What makes a nanobody a better predicted binder for a TfoX/Sxy family protein?

The chemical problem here is a mixed surface. The target is a bacterial TfoX/Sxy family protein, and the patch facing the nanobody sets acidic residues close to arginines, with small glycines and a few greasy side chains in between. A binder has to match charges of both signs while fitting closely against a backbone that is exposed at the glycines. The structures and the outcomes below are all computed from a structural model, so treat them as likely but unverified.

Target sequence: MDTAERYATVVKALRRSRGVTTDAKGGFGTGALKTNDRIFAMLASGDRFVVKLPRSRVDALVDAGEGERYDPRHDGRLMKEWLVVGSRDGARWLALAKEALQFVRG

Starting nanobody: QVQLVESGGGSVQAGGSLRLSCAASGNIFSLYGVGWFRQAPGKEREGVAALNPRSGLTYYADSVKGRFTVSLDNAKNTVYLQMNSLKPEDTALYYCAARLRPSGKYRLSSSAYDYWGQGTQVTVSA

Backbone model:
Amino acid sequence: MDTAERYATVVKALRRSRGVTTDAKGGFGTGALKTNDRIFAMLASGDRFVVKLPRSRVDALVDAGEGERYDPRHDGRLMKEWLVVGSRDGARWLALAKEALQFVRG
Amino acid sequence: QVQLVESGGGSVQAGGSLRLSCAASGNIFSLYGVGWFRQAPGKEREGVAALNPRSGLTYYADSVKGRFTVSLDNAKNTVYLQMNSLKPEDTALYYCAARLRPSGKYRLSSSAYDYWGQGTQVTVSA
């Protein structure tokens, strides 16, 4: 399953959740997932699935080998509350997107 | 200490394929990154591809995207660089490098890496 298909699965699972929006028109996961007009998960450039989590949670997941800190400009300026989710376990994508929804929702 | 040994270099005609190997002396899952770099005559060393063995995430230079694939063989403690559709511009000395700690540095930056192999030559003729 390629990255776009895996992301589309996450979008399909979460777009029914209360307060979740996306500008994607059904199908292939083209928009960021938002709650309260804030992005909590998206497929970023370079086929990277990124989720917004508290800094301490990002630190823990990186230490556990579940992802890496997000560097959107490839210049070493790391986002402290964004995780690039690892590719080893696709089931973790939905689980971490749900954590991100909870975090951003408040 | 981590020792890295590259192999698999050689000469090939344009359009051909080669697979480079980087064998590591320690447990490859203790590494935060394995990178492939290359240096052509008269040019600066540049990052080609990298893999984080812990997360499975991979990184590619735009010039090789779609043609090169980095992969891991855990049983052999080895990272591979599969190079397809080779071009004369791919001619270079190819190095394997290892990153031992989490870092904020870009994965294709040579400064992100602590240990380096001696390199293996790849020559692509027109």

Binder numbering simply counts along the chain, not by an antibody scheme. On the target, D63, E66 and E68 supply negative charge, R48, R69 and R88 supply positive charge, and G65, G67 and G86 leave backbone open. The starting nanobody reaches this patch mostly with its second loop (CDR2), helped by F29 in CDR1 and by Y106 and R107 in CDR3. Each round below changes the working design, meaning the best one so far.

1. The first substitution is S to Y at position 55, in CDR2. S55 hydrogen-bonds to target E68 with its side chain and pairs backbone to backbone with target S87. With tyrosine there, the design is a poorer predicted binder, and the working design stays as it was. The model finds no reliable placement for Y55, so its contacts can't be read. Probably the large ring is too big for a spot that held a small serine.

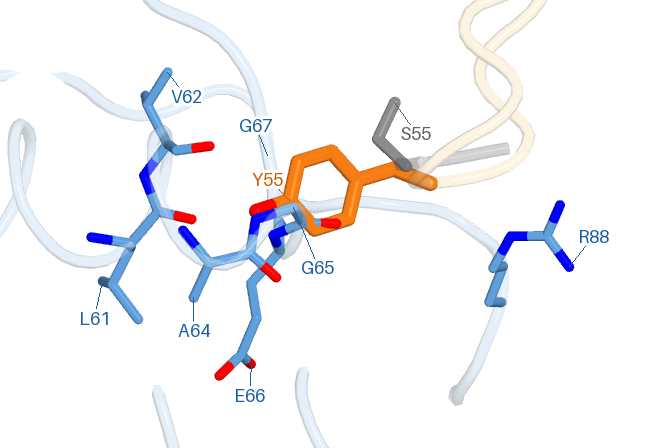
Close-up of S55Y laid onto the earlier design's pose, with the old side chain in gray, the new one in orange and target residues including V62, G65, E66 and R88 in blue. The close-ups each come from a single predicted structure, whose polar contacts are dashed; the text counts only contacts that most of the models share.

2. Two substitutions come together: R to T at position 54 (CDR2) and Y to S at position 106 (CDR3). R54 hydrogen-bonds to the backbone of target D63 and lies against G65, while Y106 rests on target H74. The pair is predicted to weaken binding greatly, and it is dropped. Neither new residue settles into a dependable position. Both replacements are much shorter, and threonine also lacks arginine's charge, but this round can't say which change does the harm.

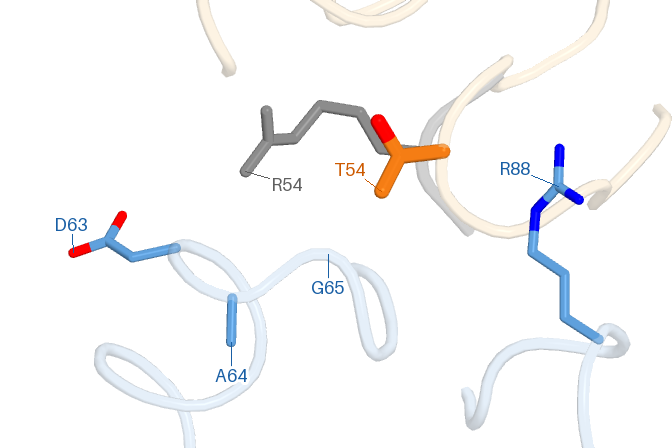
Close-up of R54T laid onto the earlier design's pose, with target residues D63, A64, G65 and R88.

3. Next come G to N at position 33 (CDR1) and N to M at position 52 (CDR2). G33 has no lasting contact with the target; N52 hydrogen-bonds to E68 and sits against it. Computed binding goes up by a large margin, and both substitutions are carried forward. M52 now lies against target G65, while N33 still doesn't touch the target steadily. Around them, binder Y32 gains a hydrogen bond to the backbone of V62 and contact with G65, and R54 leans on A64. Some contacts go too: R54 to the D63 backbone, S55 to E68, and Y106 to H74. Methionine's flexible, greasy side chain plausibly suits the glycine surface better than a polar asparagine, though the two changes aren't separated.

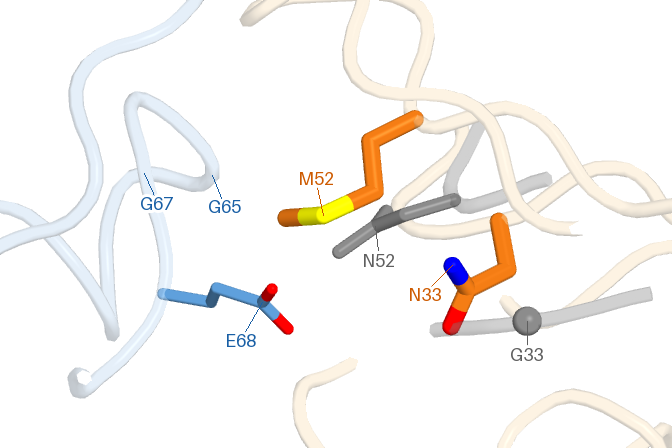
Close-up of G33N and N52M, with target residues G65, G67 and E68.

4. This round tries P to Y at position 53, in CDR2. P53 contributes a hydrogen bond from its own backbone to target R88. The substitution is computed to be strongly unfavorable, so proline stays. Y53 keeps only a marginal contact with R88, and binder F29 loses its place against that same arginine. R54 also comes away from A64, although M52 picks up contact with E68. A likely reason is that tyrosine is bulkier than proline and lacks its rigid ring.

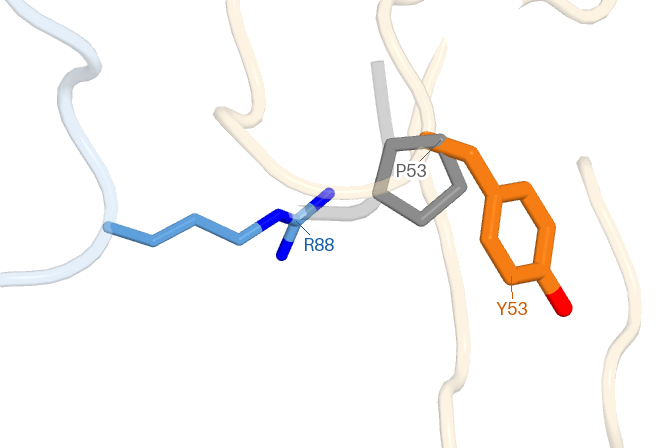
Close-up of P53Y, with target residue R88.

5. Two CDR2 substitutions are made at once: R to Y at position 54 and G to L at position 56. In the working design R54 hydrogen-bonds to the backbone of target A64 and rests on that residue, and the backbone of G56 hydrogen-bonds to S87. Together they make a far poorer predicted binder, and neither is kept. The model can't place Y54 or L56 with any certainty. Tyrosine has size but no positive charge, and leucine puts bulk where there was none; which matters more stays open.

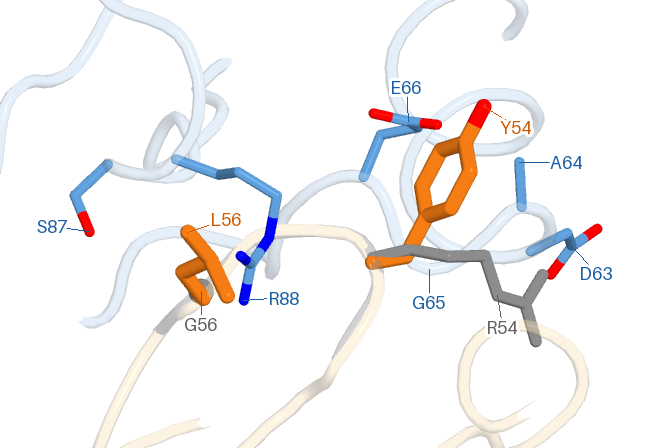
Close-up of R54Y and G56L laid onto the earlier design's pose, with target residues including D63, A64, S87 and R88.

6. Here T becomes D at position 58, near the end of CDR2. T58 already makes a hydrogen bond from its backbone to target R48. The change is predicted to strengthen binding, and D58 joins the working design. The backbone bond survives, and the new side chain adds a salt bridge to R48. Binder L57 also comes to rest on R48, while R54 loses its packing against A64. Opposite charges meeting is the simplest explanation for the gain.

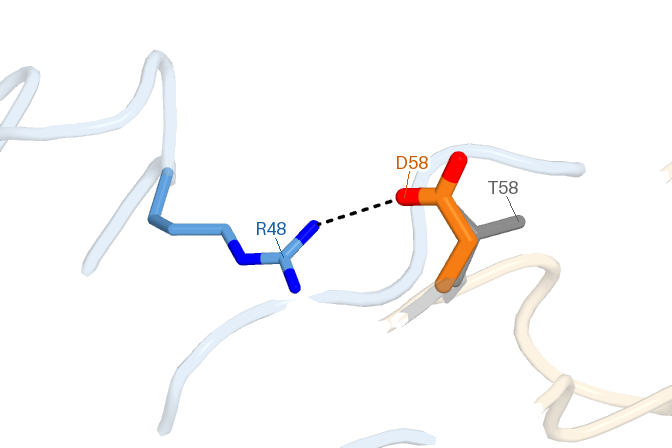
Close-up of T58D, with target residue R48.

7. S to T at position 55 is combined with G to E at position 56. S55 now shares backbone hydrogen bonds with target G65, S87 and R88 and touches E66; G56 bonds to S87 through its backbone. Computed binding goes down sharply, and the pair is rejected. E56 does form a salt bridge with R88, yet its backbone bond to S87 disappears, and T55 keeps only the S87 pairing while touching E66 and G86. The new charge pair apparently doesn't repay what the backbone gives up.

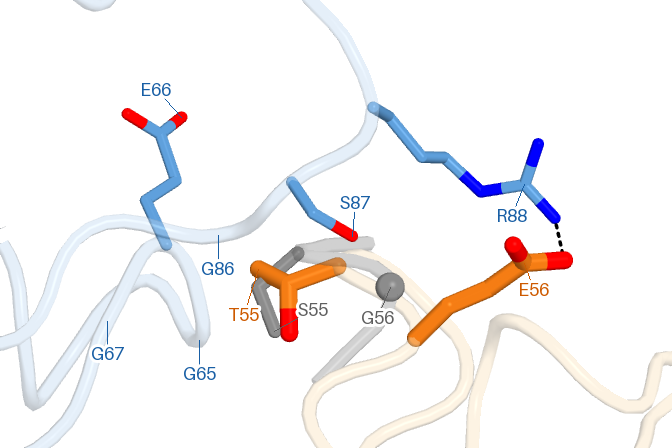
Close-up of S55T and G56E, with target residues including G65, E66, S87 and R88.

8. Y to N at position 32 (CDR1) is tried alongside P to L at position 53. Y32 hydrogen-bonds to the backbone of target V62 and lies against G65, and P53 holds R88 through its backbone. The result is a much poorer predicted binder, and the working design is unchanged. N32 has no steady contact with the target. L53 retains the backbone bond to R88, but F29 lets go of that arginine, M52 shifts from G65 to E68, and S55 leaves E66. Asparagine is smaller than tyrosine and has no aromatic ring, which may explain part of the loss.

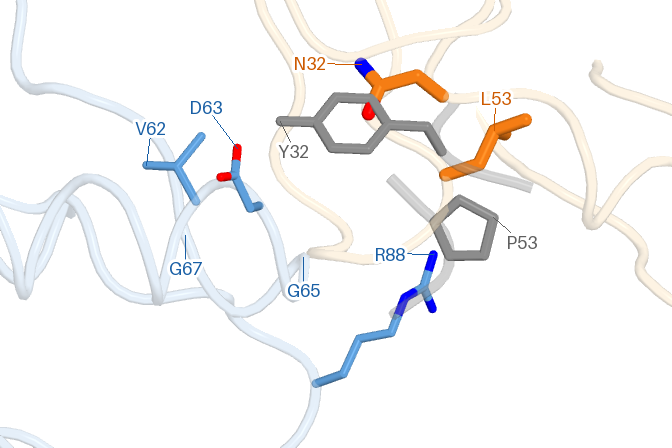
Close-up of Y32N and P53L, with target residues V62, D63, G65, G67 and R88.

9. L to K at position 57 replaces a CDR2 side chain that touches five target residues: R48, G67, E68, V84 and G86. This is computed to be very unfavorable, and leucine remains. No trustworthy position emerges for K57. E68 might seem to invite a lysine, but the charge probably sits badly beside R48 and greasy V84.

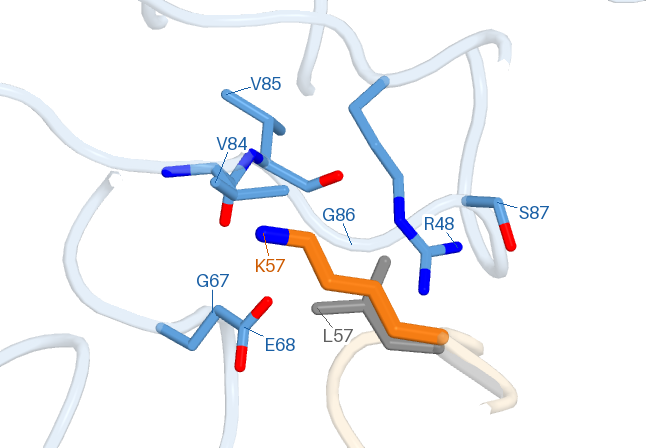
Close-up of L57K laid onto the earlier design's pose, with target residues including R48, E68, V84 and G86.

10. G to D at position 104 puts an acidic side chain into CDR3, where glycine has no steady contact with the target. The new version is a better predicted binder, and D104 is carried forward. It forms a salt bridge with target R69 and also touches L78, while R54 regains contact with G65. As with D58, an acid meeting an unpaired arginine is the likely source of the gain.

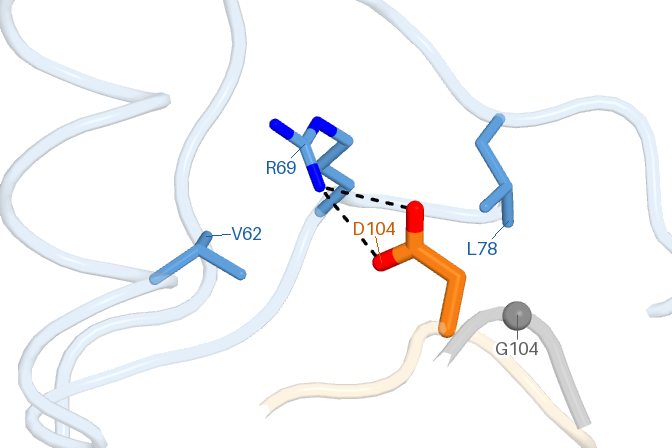
Close-up of G104D, with target residues V62, R69 and L78.

11. Y to W at position 32 and R to T at position 54 are made together. Y32 bonds to the V62 backbone and lies against G65; R54 bonds to the A64 backbone and also touches G65. Binding is predicted to weaken greatly, so both are discarded. W32 and T54 each still touch G65, and the backbone at 54 gains a bond to R88. But both side-chain bonds to the target's backbone are gone, as are M52's contact with G65 and P102's with D63. Tryptophan has no hydroxyl and threonine no positive charge, so each may contribute.

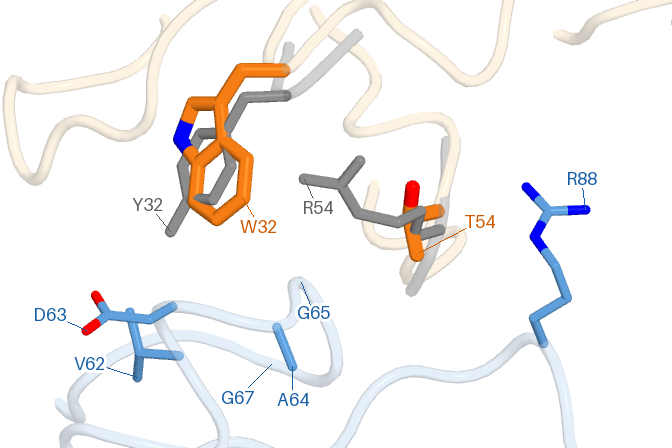
Close-up of Y32W and R54T, with target residues including V62, A64, G65 and R88.

12. The acid at position 58 is now replaced, D to F. D58 holds target R48 with both a backbone hydrogen bond and a salt bridge. Phenylalanine gives a poorer predicted binder, and D58 stays. The backbone bond persists, but the salt bridge is lost and L57 no longer rests on R48. An uncharged ring can't replace the missing negative charge.

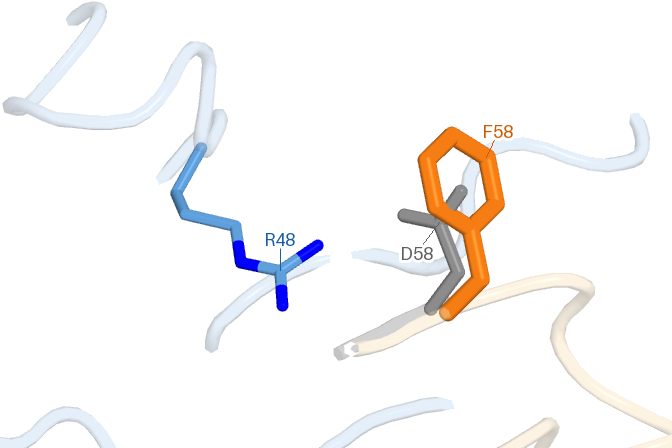
Close-up of D58F, with target residue R48.

13. P to V at position 53 is paired with S to D at position 55. P53 bonds to R88 through its backbone, and S55 has its backbone bonds to G65, S87 and R88 plus contact with E66. This pair is computed to be highly unfavorable and is not kept. Neither new residue is placed reliably. An aspartate next to target E66 would set like charges side by side, a plausible problem, though valine's share is unknown.

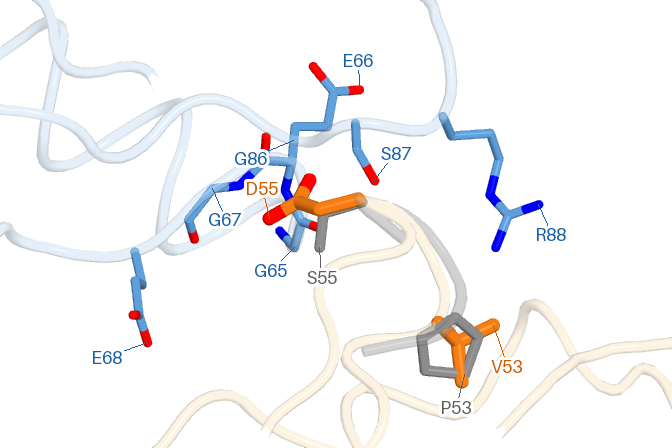
Close-up of P53V and S55D laid onto the earlier design's pose, with target residues including G65, E66, S87 and R88.

14. S to T at position 55 now comes alone, against the same set of S55 contacts. Even so, computed binding falls a long way, and serine is retained. T55 keeps its touch on E66, adds G86, and still bonds to S87 and R88 through its backbone, but the bond to G65 is gone. Y32 loses both its V62 bond and its contact with G65, and R54 leaves G65 too. One extra methyl group may be more than this close fit allows.

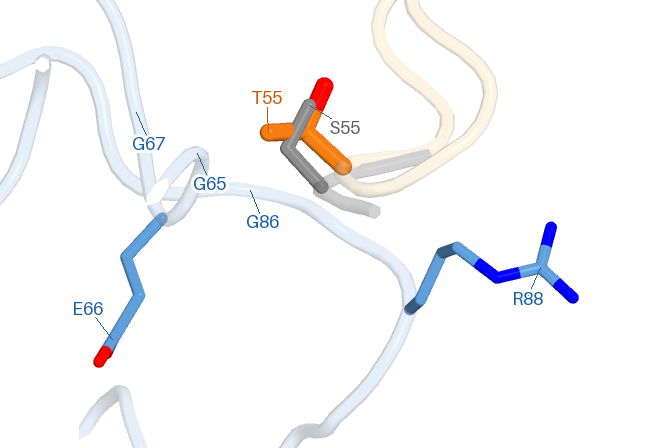
Close-up of S55T, with target residues G65, E66, G67, G86 and R88.

15. P to L at position 53 is also tested by itself, where proline's backbone bonds to R88. It is a far poorer predicted binder, and the working design holds. The bond to R88 remains, so its loss can't be the cause. Instead, F29 comes off R88, and Y32 swaps V62 and G65 for E68. Leucine is more flexible than proline, which may let the neighboring contacts drift.

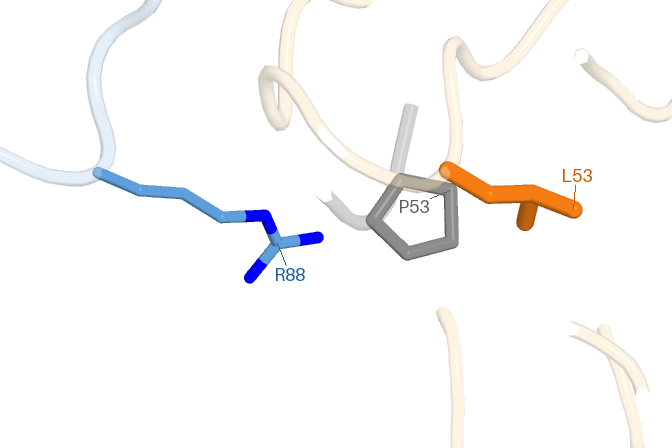
Close-up of P53L, with target residue R88.

16. R to K at position 107, in CDR3, keeps the positive charge. R107 forms a salt bridge with target E68. Computed binding hardly moves, and arginine is kept. K107 has only a faint contact with E68, so this salt bridge seems to add little to the prediction, perhaps because Y59 also bonds to E68.

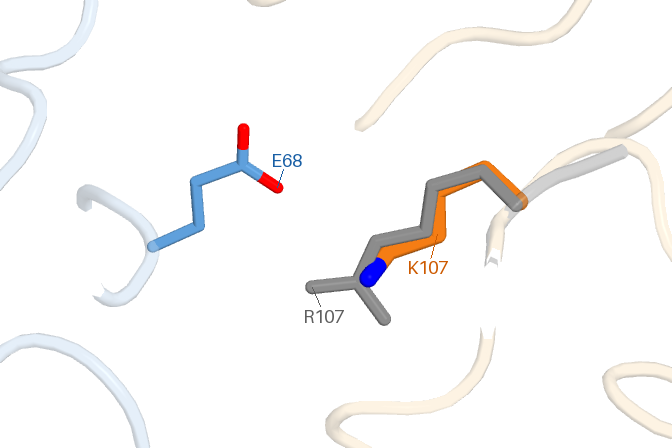
Close-up of R107K, with target residue E68.

17. F to L at position 29 (CDR1) joins R to S at position 54. F29 lies against R88, while R54 bonds to the A64 backbone and touches G65. The pair is predicted to weaken binding severely, and it is not adopted. L29 only grazes R88, and position 54 is left with a backbone bond to R88. Farther away, P102 leaves D63 and D104 loses R69. Leucine lacks the flat aromatic ring and serine the charge and reach, but the shares can't be divided.

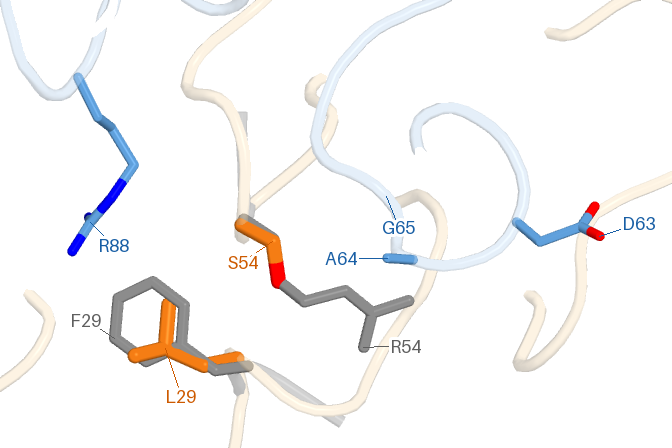
Close-up of F29L and R54S, with target residues D63, A64, G65 and R88.

The best design overall is therefore the starting nanobody with N33, M52, D58 and D104, and it is a far better predicted binder than the start.

Final nanobody: QVQLVESGGGSVQAGGSLRLSCAASGNIFSLYNVGWFRQAPGKEREGVAALMPRSGLDYYADSVKGRFTVSLDNAKNTVYLQMNSLKPEDTALYYCAARLRPSDKYRLSSSAYDYWGQGTQVTVSA

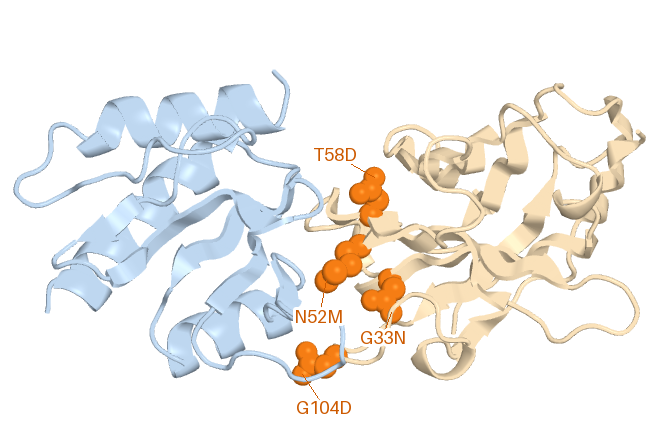
The whole final complex, with the target in pale blue, the binder in pale orange and the side chains that differ from the start as orange spheres.

So what does this target want? The predictions favor acids aimed at its arginines: D58 for R48 and D104 for R69, each gained in a round of its own. A salt bridge isn't enough by itself, though. E56 reached R88 in a losing pair, and softening the one between R107 and E68 changed almost nothing.

The center of CDR2 should stay compact. Position 55 favors serine, since tyrosine and threonine each lost on their own, and aspartate lost alongside another change. Position 53 favors proline: tyrosine and leucine both failed alone, and leucine failed even with the backbone bond to R88 intact. Glycine at 56 looks worth keeping, but it was only changed together with a neighbor.

Around that core, position 57 favors a greasy side chain over a charged lysine. Position 54 appears to want arginine, as threonine, serine and tyrosine all lost there, though always in company. Tyrosine at 32 and phenylalanine at 29 carry the same caveat. Methionine at 52 suits the glycine surface in the model, but it arrived with N33, so the credit is shared.

What to avoid, on these predictions, is bulk at 53 or 55, a positive charge at 57, and trading a well-fitted backbone contact for one new charge pair.